Antibody Fv variants against a bacteriocin-protection protein

A tryptophan on a beta strand, with a tyrosine and an alanine nearby, marks the site this antibody Fv is modelled to occupy on a bacteriocin-protection protein from the Terrabacteria group. Nothing here comes from measurement; every structure and every outcome is a computed prediction.

Target sequence: MKSGDIYPTLAFATQQDWETWLEQHHGEARGVWVKLAKKGVALSSITYAEAVEGALCYGWIDGQAASYDAQYWLQKFTPRGPRSHWSQTNRAKVGALQAAGKMRAAGLRQVALAQADGRWER

Starting design: VH: EVQLVESGGGLVQPGGSLRLSCAASGFTFSDDHMNWVRQAPGKGLEWVGQIGSKDFDYSTHYAESVKGRFTISRDDSKNSLYLQMNSLKTEDTAVYYCAREDIQENNGFYWGQGTTVTVSS VL: DIVMTQTPLSLSVTPGQPASISCKSSQSLLLGKDFTQLNWVLQKPGQSPQRLIYEVSKRDSGVPDRFSGSGSGTDFTLKISRVEAEDVGVYYCMQNYQFPTFGQGTKLEIK

Structure prediction before any mutation:
Amino acid sequence: MKSGDIYPTLAFATQQDWETWLEQHHGEARGVWVKLAKKGVALSSITYAEAVEGALCYGWIDGQAASYDAQYWLQKFTPRGPRSHWSQTNRAKVGALQAAGKMRAAGLRQVALAQADGRWER
Amino acid sequence: EVQLVESGGGLVQPGGSLRLSCAASGFTFSDDHMNWVRQAPGKGLEWVGQIGSKDFDYSTHYAESVKGRFTISRDDSKNSLYLQMNSLKTEDTAVYYCAREDIQENNGFYWGQGTTVTVSS
Amino acid sequence: DIVMTQTPLSLSVTPGQPASISCKSSQSLLLGKDFTQLNWVLQKPGQSPQRLIYEVSKRDSGVPDRFSGSGSGTDFTLKISRVEAEDVGVYYCMQNYQFPTFGQGTKLEIK
């Protein structure tokens, strides 16, 4: 029986902080649990939407969410695998990110792979 | 009182389609993740898929056994969850439960009463 | 997928006696420092499943204190200190560290 994956649990106050972490770690990290502030909590954190945006730029994808404590819940993010699915929503977000000049090489590589093997279109 | 009532089950031939509904009440539907879980006759519980709350952009995730055949959707204005099942197989025969997932507290599942789907020729 | 393995699969207990159910996960369910994504679910005869225990050891509202959960990492136990007739049913462990998977179930009967 092998140990489960243990990912770091990290909080990011801004989307820039999240993207800085991704820039440094996207190619070697196996995953991360991102802390997101719960409704009605007077704390700064990135939102789910901001976390997804950063992940798309660097070729990462969201996974399971988990309750953590009274202030935070956690959202898993991992690198995209070779068979990861592309939703219509995420394809549209990539289009907007690309037009804004925000996509990074790692993210564009994942898009190109999905286009080449047919995952992008359906 | 939290209530989840599934409907739309029935008998269908292999290759057919069926749409299940789940009517929710007694909680703020738009705040929670929703799941479908099934139980084949005499068997254990098997997760089918999840649709995230509004704050999670209604993101969807599916078990490998149903990917490409099943689609989860929700309509928060009607407090309703849906499961569209296409290309049905005999192994899809089960009681289907709608489950509220309280993402804000402890990811707790709160289960409906179930609706039965039978896929046979 | 995370595989959840329950033992025993069937348990017959004299009323008033204790019962114990083991659940093992194929990988750690620990999230962060001390938050473990392990739940126990009871399905009574003819009923829908209902949550019994969450976060290894926390009883859901209305669950009698004769039910207790324990364990860490990959090894978890549900104990019933004194089995009563109303405890009959199938007990499942469930993880939601990833998307949910369930143990095979343990059927509890009164002897």

Binder residues carry H: or L: for the heavy or light chain, and target residues have no prefix. Numbering is sequential along each chain and follows no antibody scheme. The parent is the best design at the time of each trial.

The tryptophan is W73, and in the starting design H:F56 rests against it, Y48 and A65. CDR-H3 hydrogen-bonds along the strand from A65 to S67, the light chain covers W33 and L74, and H:D31 forms a salt bridge with K39.

Trial 1. In the model, H:F56N in CDR-H2 renders the binder far less sticky toward the target. The phenylalanine lies against Y48, A65 and W73, whereas the asparagine variant cannot be placed reliably. A small polar amide is probably a poor substitute for a ring on this largely nonpolar patch. The starting design remains the parent.

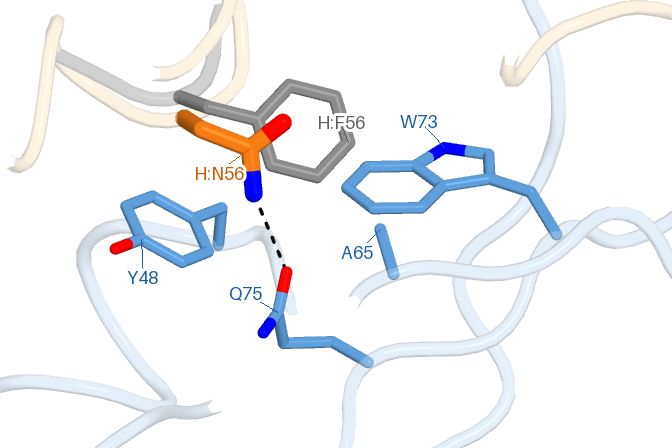
H:F56N beside Y48, A65, W73 and Q75, with the old side chain in gray, the new one in orange and target residues in blue. Only one of the repeated predictions is pictured each time, with dashes for its possible hydrogen bonds; the text goes by what most predictions agree on, which may be fewer bonds.

Trial 2. For the binder carrying L:L31V in CDR-L1, predicted association with the target is about on par with the parent. Leucine touches W33 and L74, while the shorter valine reaches only W33. Hydrogen bonds appear from H:E101 to Q64 and from L:Y97 to K76, and may offset the lost contact. The mutation is not kept.

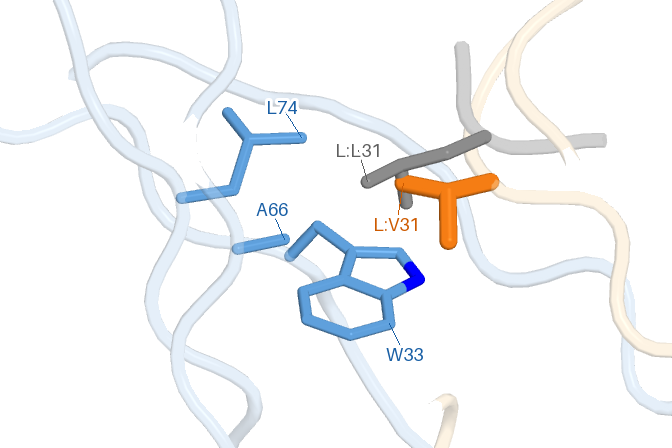
L:L31V with target residues W33, A66 and L74.

Trial 3. H:N107F in CDR-H3 is expected to weaken binding greatly. The asparagine hydrogen-bonds to the backbone of A65 and S67 and sits against A66. A phenylalanine side chain cannot make those bonds and needs more room, which may be why the variant has no dependable pose. Asparagine stays.

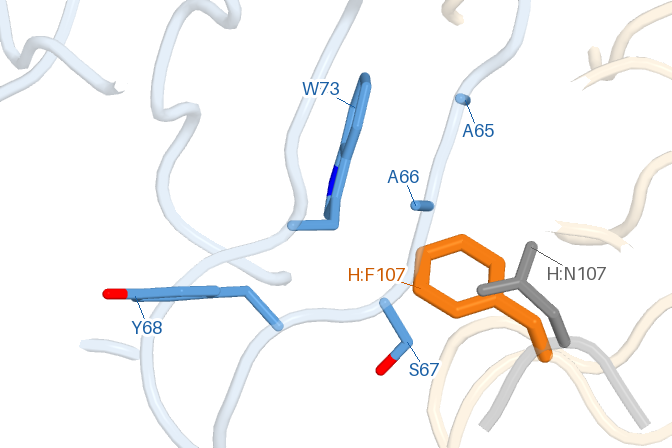
H:N107F laid onto the parent's pose, with A65, A66, S67, Y68 and W73.

Trial 4. As modelled, H:Q104Y in CDR-H3 makes the binder much less sticky. The glutamine residue has a backbone hydrogen bond with K38, and with tyrosine the binder's placement becomes uncertain. Such a bond depends on how the loop lies, and a large, stiff ring may displace it. The parent stands.

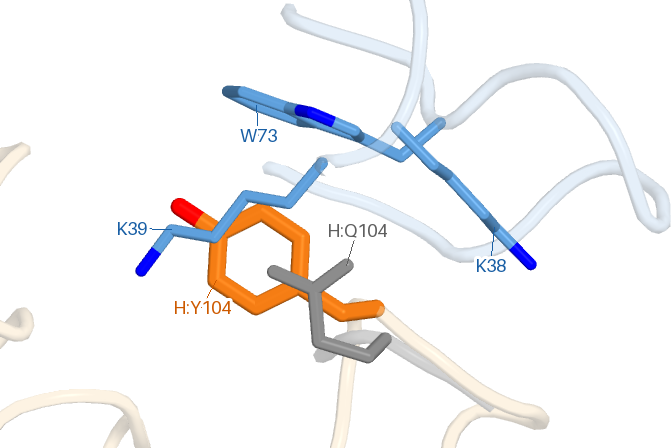
H:Q104Y near K38, K39 and W73.

Trial 5. With L:F99W in CDR-L3, computed association is disfavored relative to the parent. Phenylalanine lies over G63 and Q64, where glycine's lack of a side chain lets a ring approach the strand closely. The tryptophan variant yields no trustworthy pose, so crowding by the larger indole is only an inference. Phenylalanine is retained.

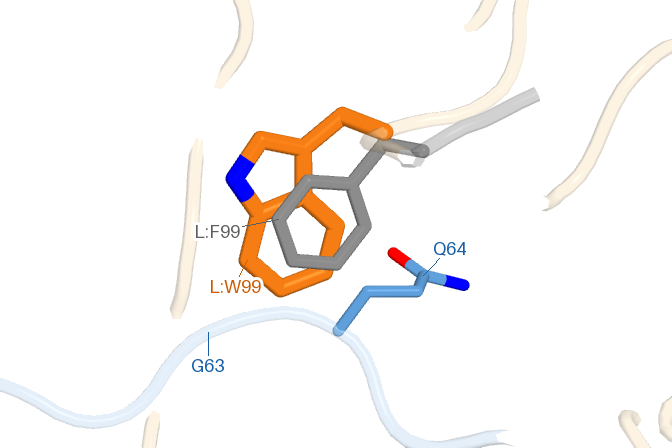
L:F99W beside G63 and Q64.

Trial 6. H:N106Y in CDR-H3 is expected to weaken binding sharply. The asparagine only grazes S67, yet the tyrosine variant cannot be positioned with confidence. So slight a contact does not explain the loss, though the loop may need a compact residue here to hold its shape. The mutation is dropped.

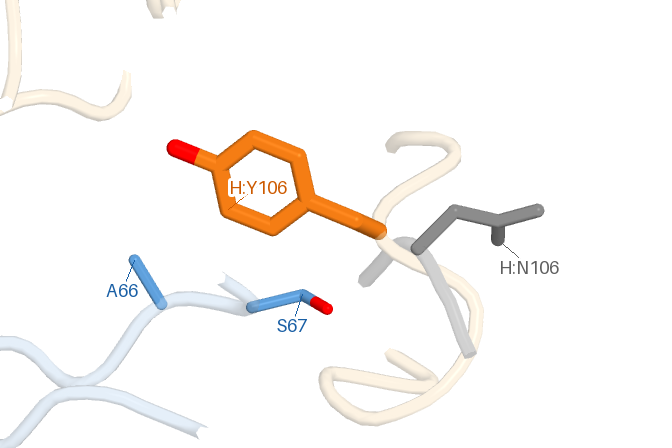
H:N106Y next to A66 and S67.

Trial 7. In the prediction, L:L31I renders the binder far stickier toward the target. Isoleucine keeps the contact with W33 and gives up L74, while L:F35 loses its contact with S67. These changes do not explain the gain, since valine also touched W33 alone and brought no benefit. Perhaps the position favors branching near the backbone combined with more reach than valine offers. This variant becomes the parent.

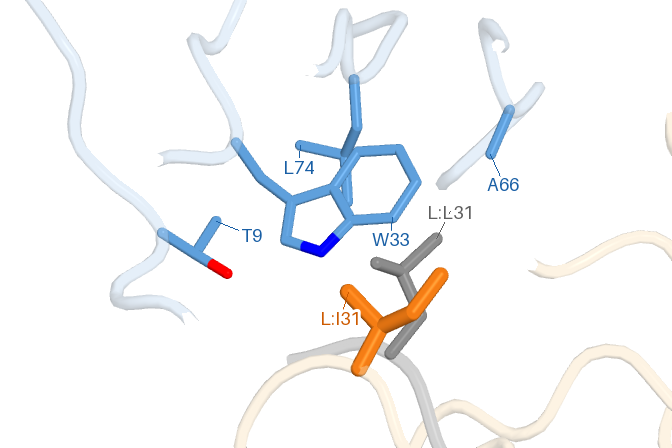
L:L31I with T9, W33, A66 and L74.

Trial 8. For the binder carrying L:Q98D in CDR-L3, predicted association is favored over the parent. Glutamine only brushes Q64 and K76, whereas aspartate forms a salt bridge with K76. Elsewhere, the framework residue H:E64 comes against R83 and pairs with its charge. Better charge matching is the likely reason, and L:Q98D is carried forward with L:L31I.

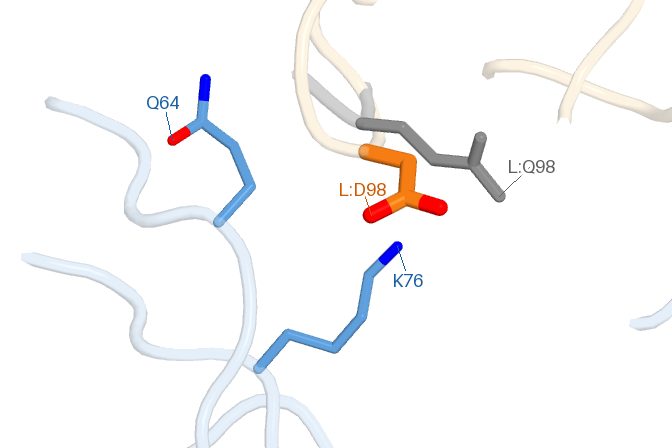
L:Q98D beside Q64 and K76.

Trial 9. L:I31L, a return to the starting residue, is expected to weaken binding greatly. Leucine regains L74 alongside W33, and H:N107 adds hydrogen bonding to S67. However, H:Q104 loses its backbone bond with S67 and L:F35 leaves A66. Isoleucine is therefore preferred with or without L:D98, possibly through how it seats the surrounding loops, and it stays.

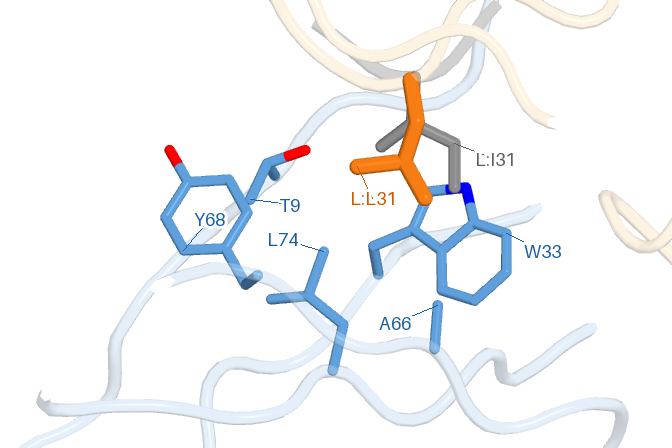
L:I31L with T9, W33, A66, Y68 and L74.

Trial 10. Together, H:S53P and H:S59T in CDR-H2 leave the modelled binder much less sticky. Neither residue at H:53 makes steady contact with the target. H:S59 hydrogen-bonds to Y48, while threonine merely skims Y48 and D62. H:F56 also loses A65 and Q75, and H:D55 loses W73, although L:F35 regains S67. The loop may have shifted, but the cost cannot be assigned to either mutation alone. Neither is kept.

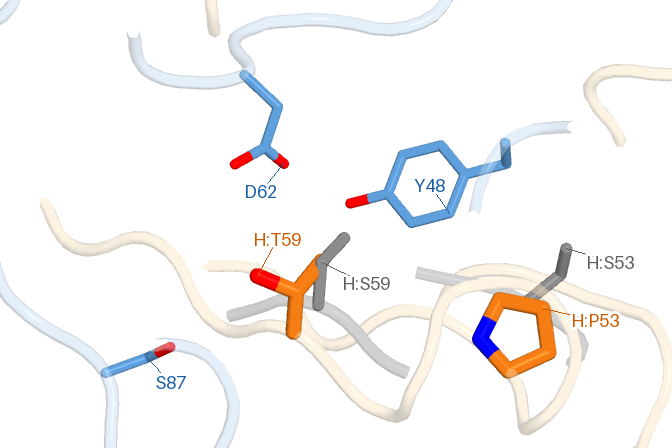
H:S53P and H:S59T with Y48, D62 and S87.

Trial 11. With H:Q104N and H:E105N in CDR-H3, computed association is favored over the parent. Both positions keep their backbone hydrogen bonds with S67, and H:104 keeps its bond with K38. The shorter amide of H:N104 now hydrogen-bonds to W73, where glutamine simply leaned on it, and H:E105N removes a negative charge. Either change could help, and both pass into the new parent.

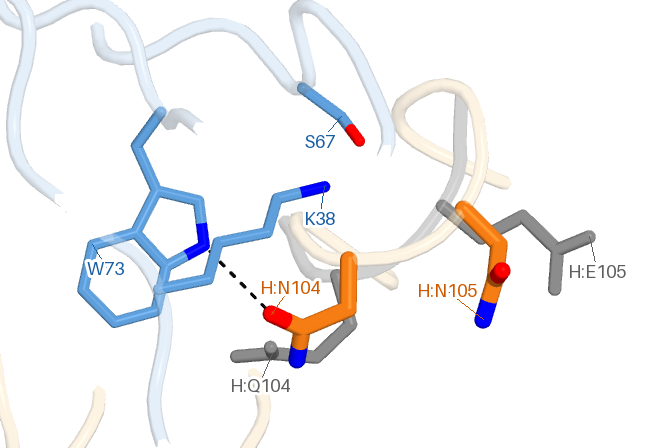
H:Q104N and H:E105N near K38, S67 and W73.

Trial 12. H:F56Y with H:S59N, both in CDR-H2, is expected to weaken binding severely. Tyrosine holds Y48 and W73 but loses A65. Asparagine replaces serine's marginal contacts in this comparison with hydrogen bonds to Y48 and S87. H:N107 gains bonding to S67 and L:I31 reaches L74, but H:Q50 parts from Q64, H:D55 from W73 and H:D57 from Y48. The new bonds apparently do not repay the disturbed fit of CDR-H2, whichever mutation is responsible. The parent is unchanged.

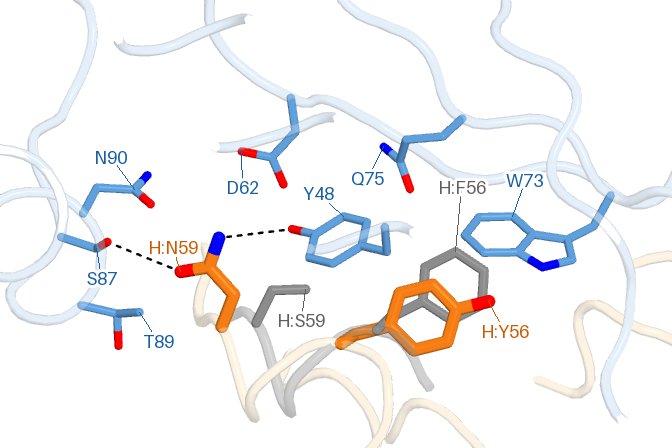
H:F56Y and H:S59N with target residues including Y48, D62, W73 and S87.

Trial 13. In the model, H:H33Y in CDR-H1 makes the binder far less sticky. Histidine has only a glancing contact with A65, and the tyrosine variant has no reliable placement. The contacts leave the cause open, though there may be too little room for a longer ring. Histidine stays.

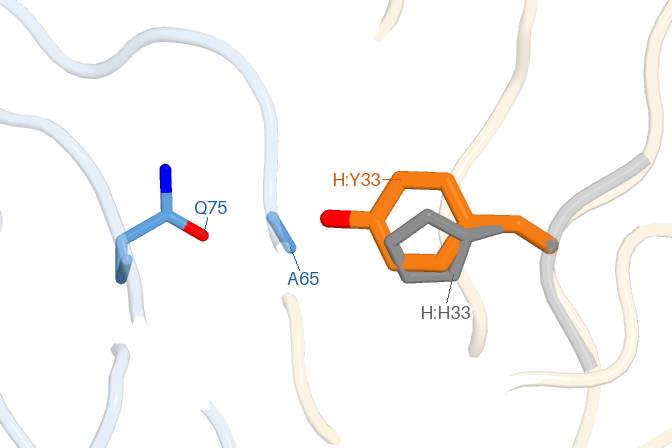
H:H33Y laid onto the parent's pose, with A65 and Q75.

Trial 14. For the binder carrying H:F56D in CDR-H2 and L:F35L in CDR-L1, predicted association is strongly disfavored relative to the parent. The binder adopts a different pose. H:56 leaves Y48, A65 and W73 to lie against Y68, with a backbone hydrogen bond there and the like charge of D69 close by. L:35 trades A66, Y68 and L74 for A65 and A66. Losing the ring at H:56 is a plausible cause, given trial 1, but L:F35L may contribute. Both are discarded.

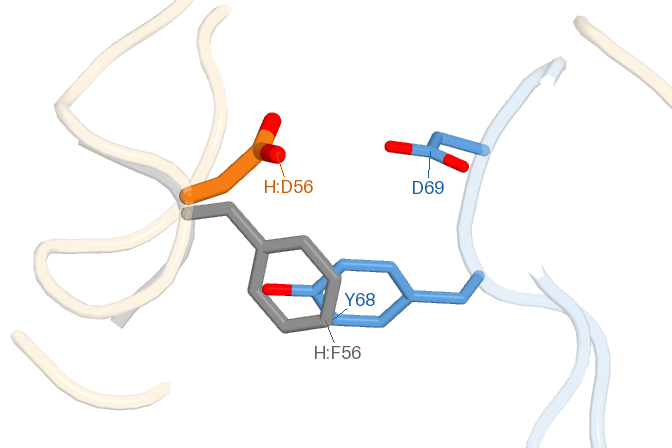
H:F56D near Y68 and D69, with the parent laid onto the new pose.

The best design overall is the variant from trial 11, carrying L:L31I, L:Q98D, H:Q104N and H:E105N. It is predicted to bind far better than the start, and its interface is modelled with confidence.

Final design: VH: EVQLVESGGGLVQPGGSLRLSCAASGFTFSDDHMNWVRQAPGKGLEWVGQIGSKDFDYSTHYAESVKGRFTISRDDSKNSLYLQMNSLKTEDTAVYYCAREDINNNNGFYWGQGTTVTVSS VL: DIVMTQTPLSLSVTPGQPASISCKSSQSLLIGKDFTQLNWVLQKPGQSPQRLIYEVSKRDSGVPDRFSGSGSGTDFTLKISRVEAEDVGVYYCMQNYDFPTFGQGTKLEIK

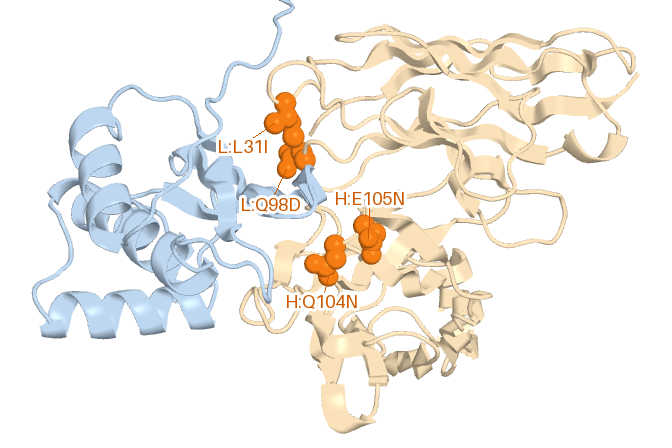
The whole final complex, with the target in pale blue, the binder in pale orange and side chains that differ from the start as orange spheres.

The predictions favor closely fitted nonpolar side chains on this target: phenylalanine at H:56 against Y48, A65 and W73, phenylalanine at L:99 over G63 and Q64, and isoleucine at L:31 on W33. In the final model, L:Y97 adds cover on W33, and L:F35 lies on A66, Y68 and L74.

Along the strand from A65 to S67, they favor a compact polar CDR-H3, with asparagines from H:104 to H:107 and the last of these bonding to the target's backbone. The evidence for H:N104 and H:N105 applies to them as a pair. Acidic residues meet the target's positive charges: L:D98 at K76, H:D31 and H:D55 at K39, and H:E64 at R83. Of these, only L:98 was varied.

The predictions disfavor new aromatic rings at H:104, H:106 and H:107, larger rings at H:33 and L:99, leucine at L:31, and small polar residues at H:56. They also disfavor CDR-H2 changes that loosen the fit around Y48, A65 and W73, even when those changes add hydrogen bonds.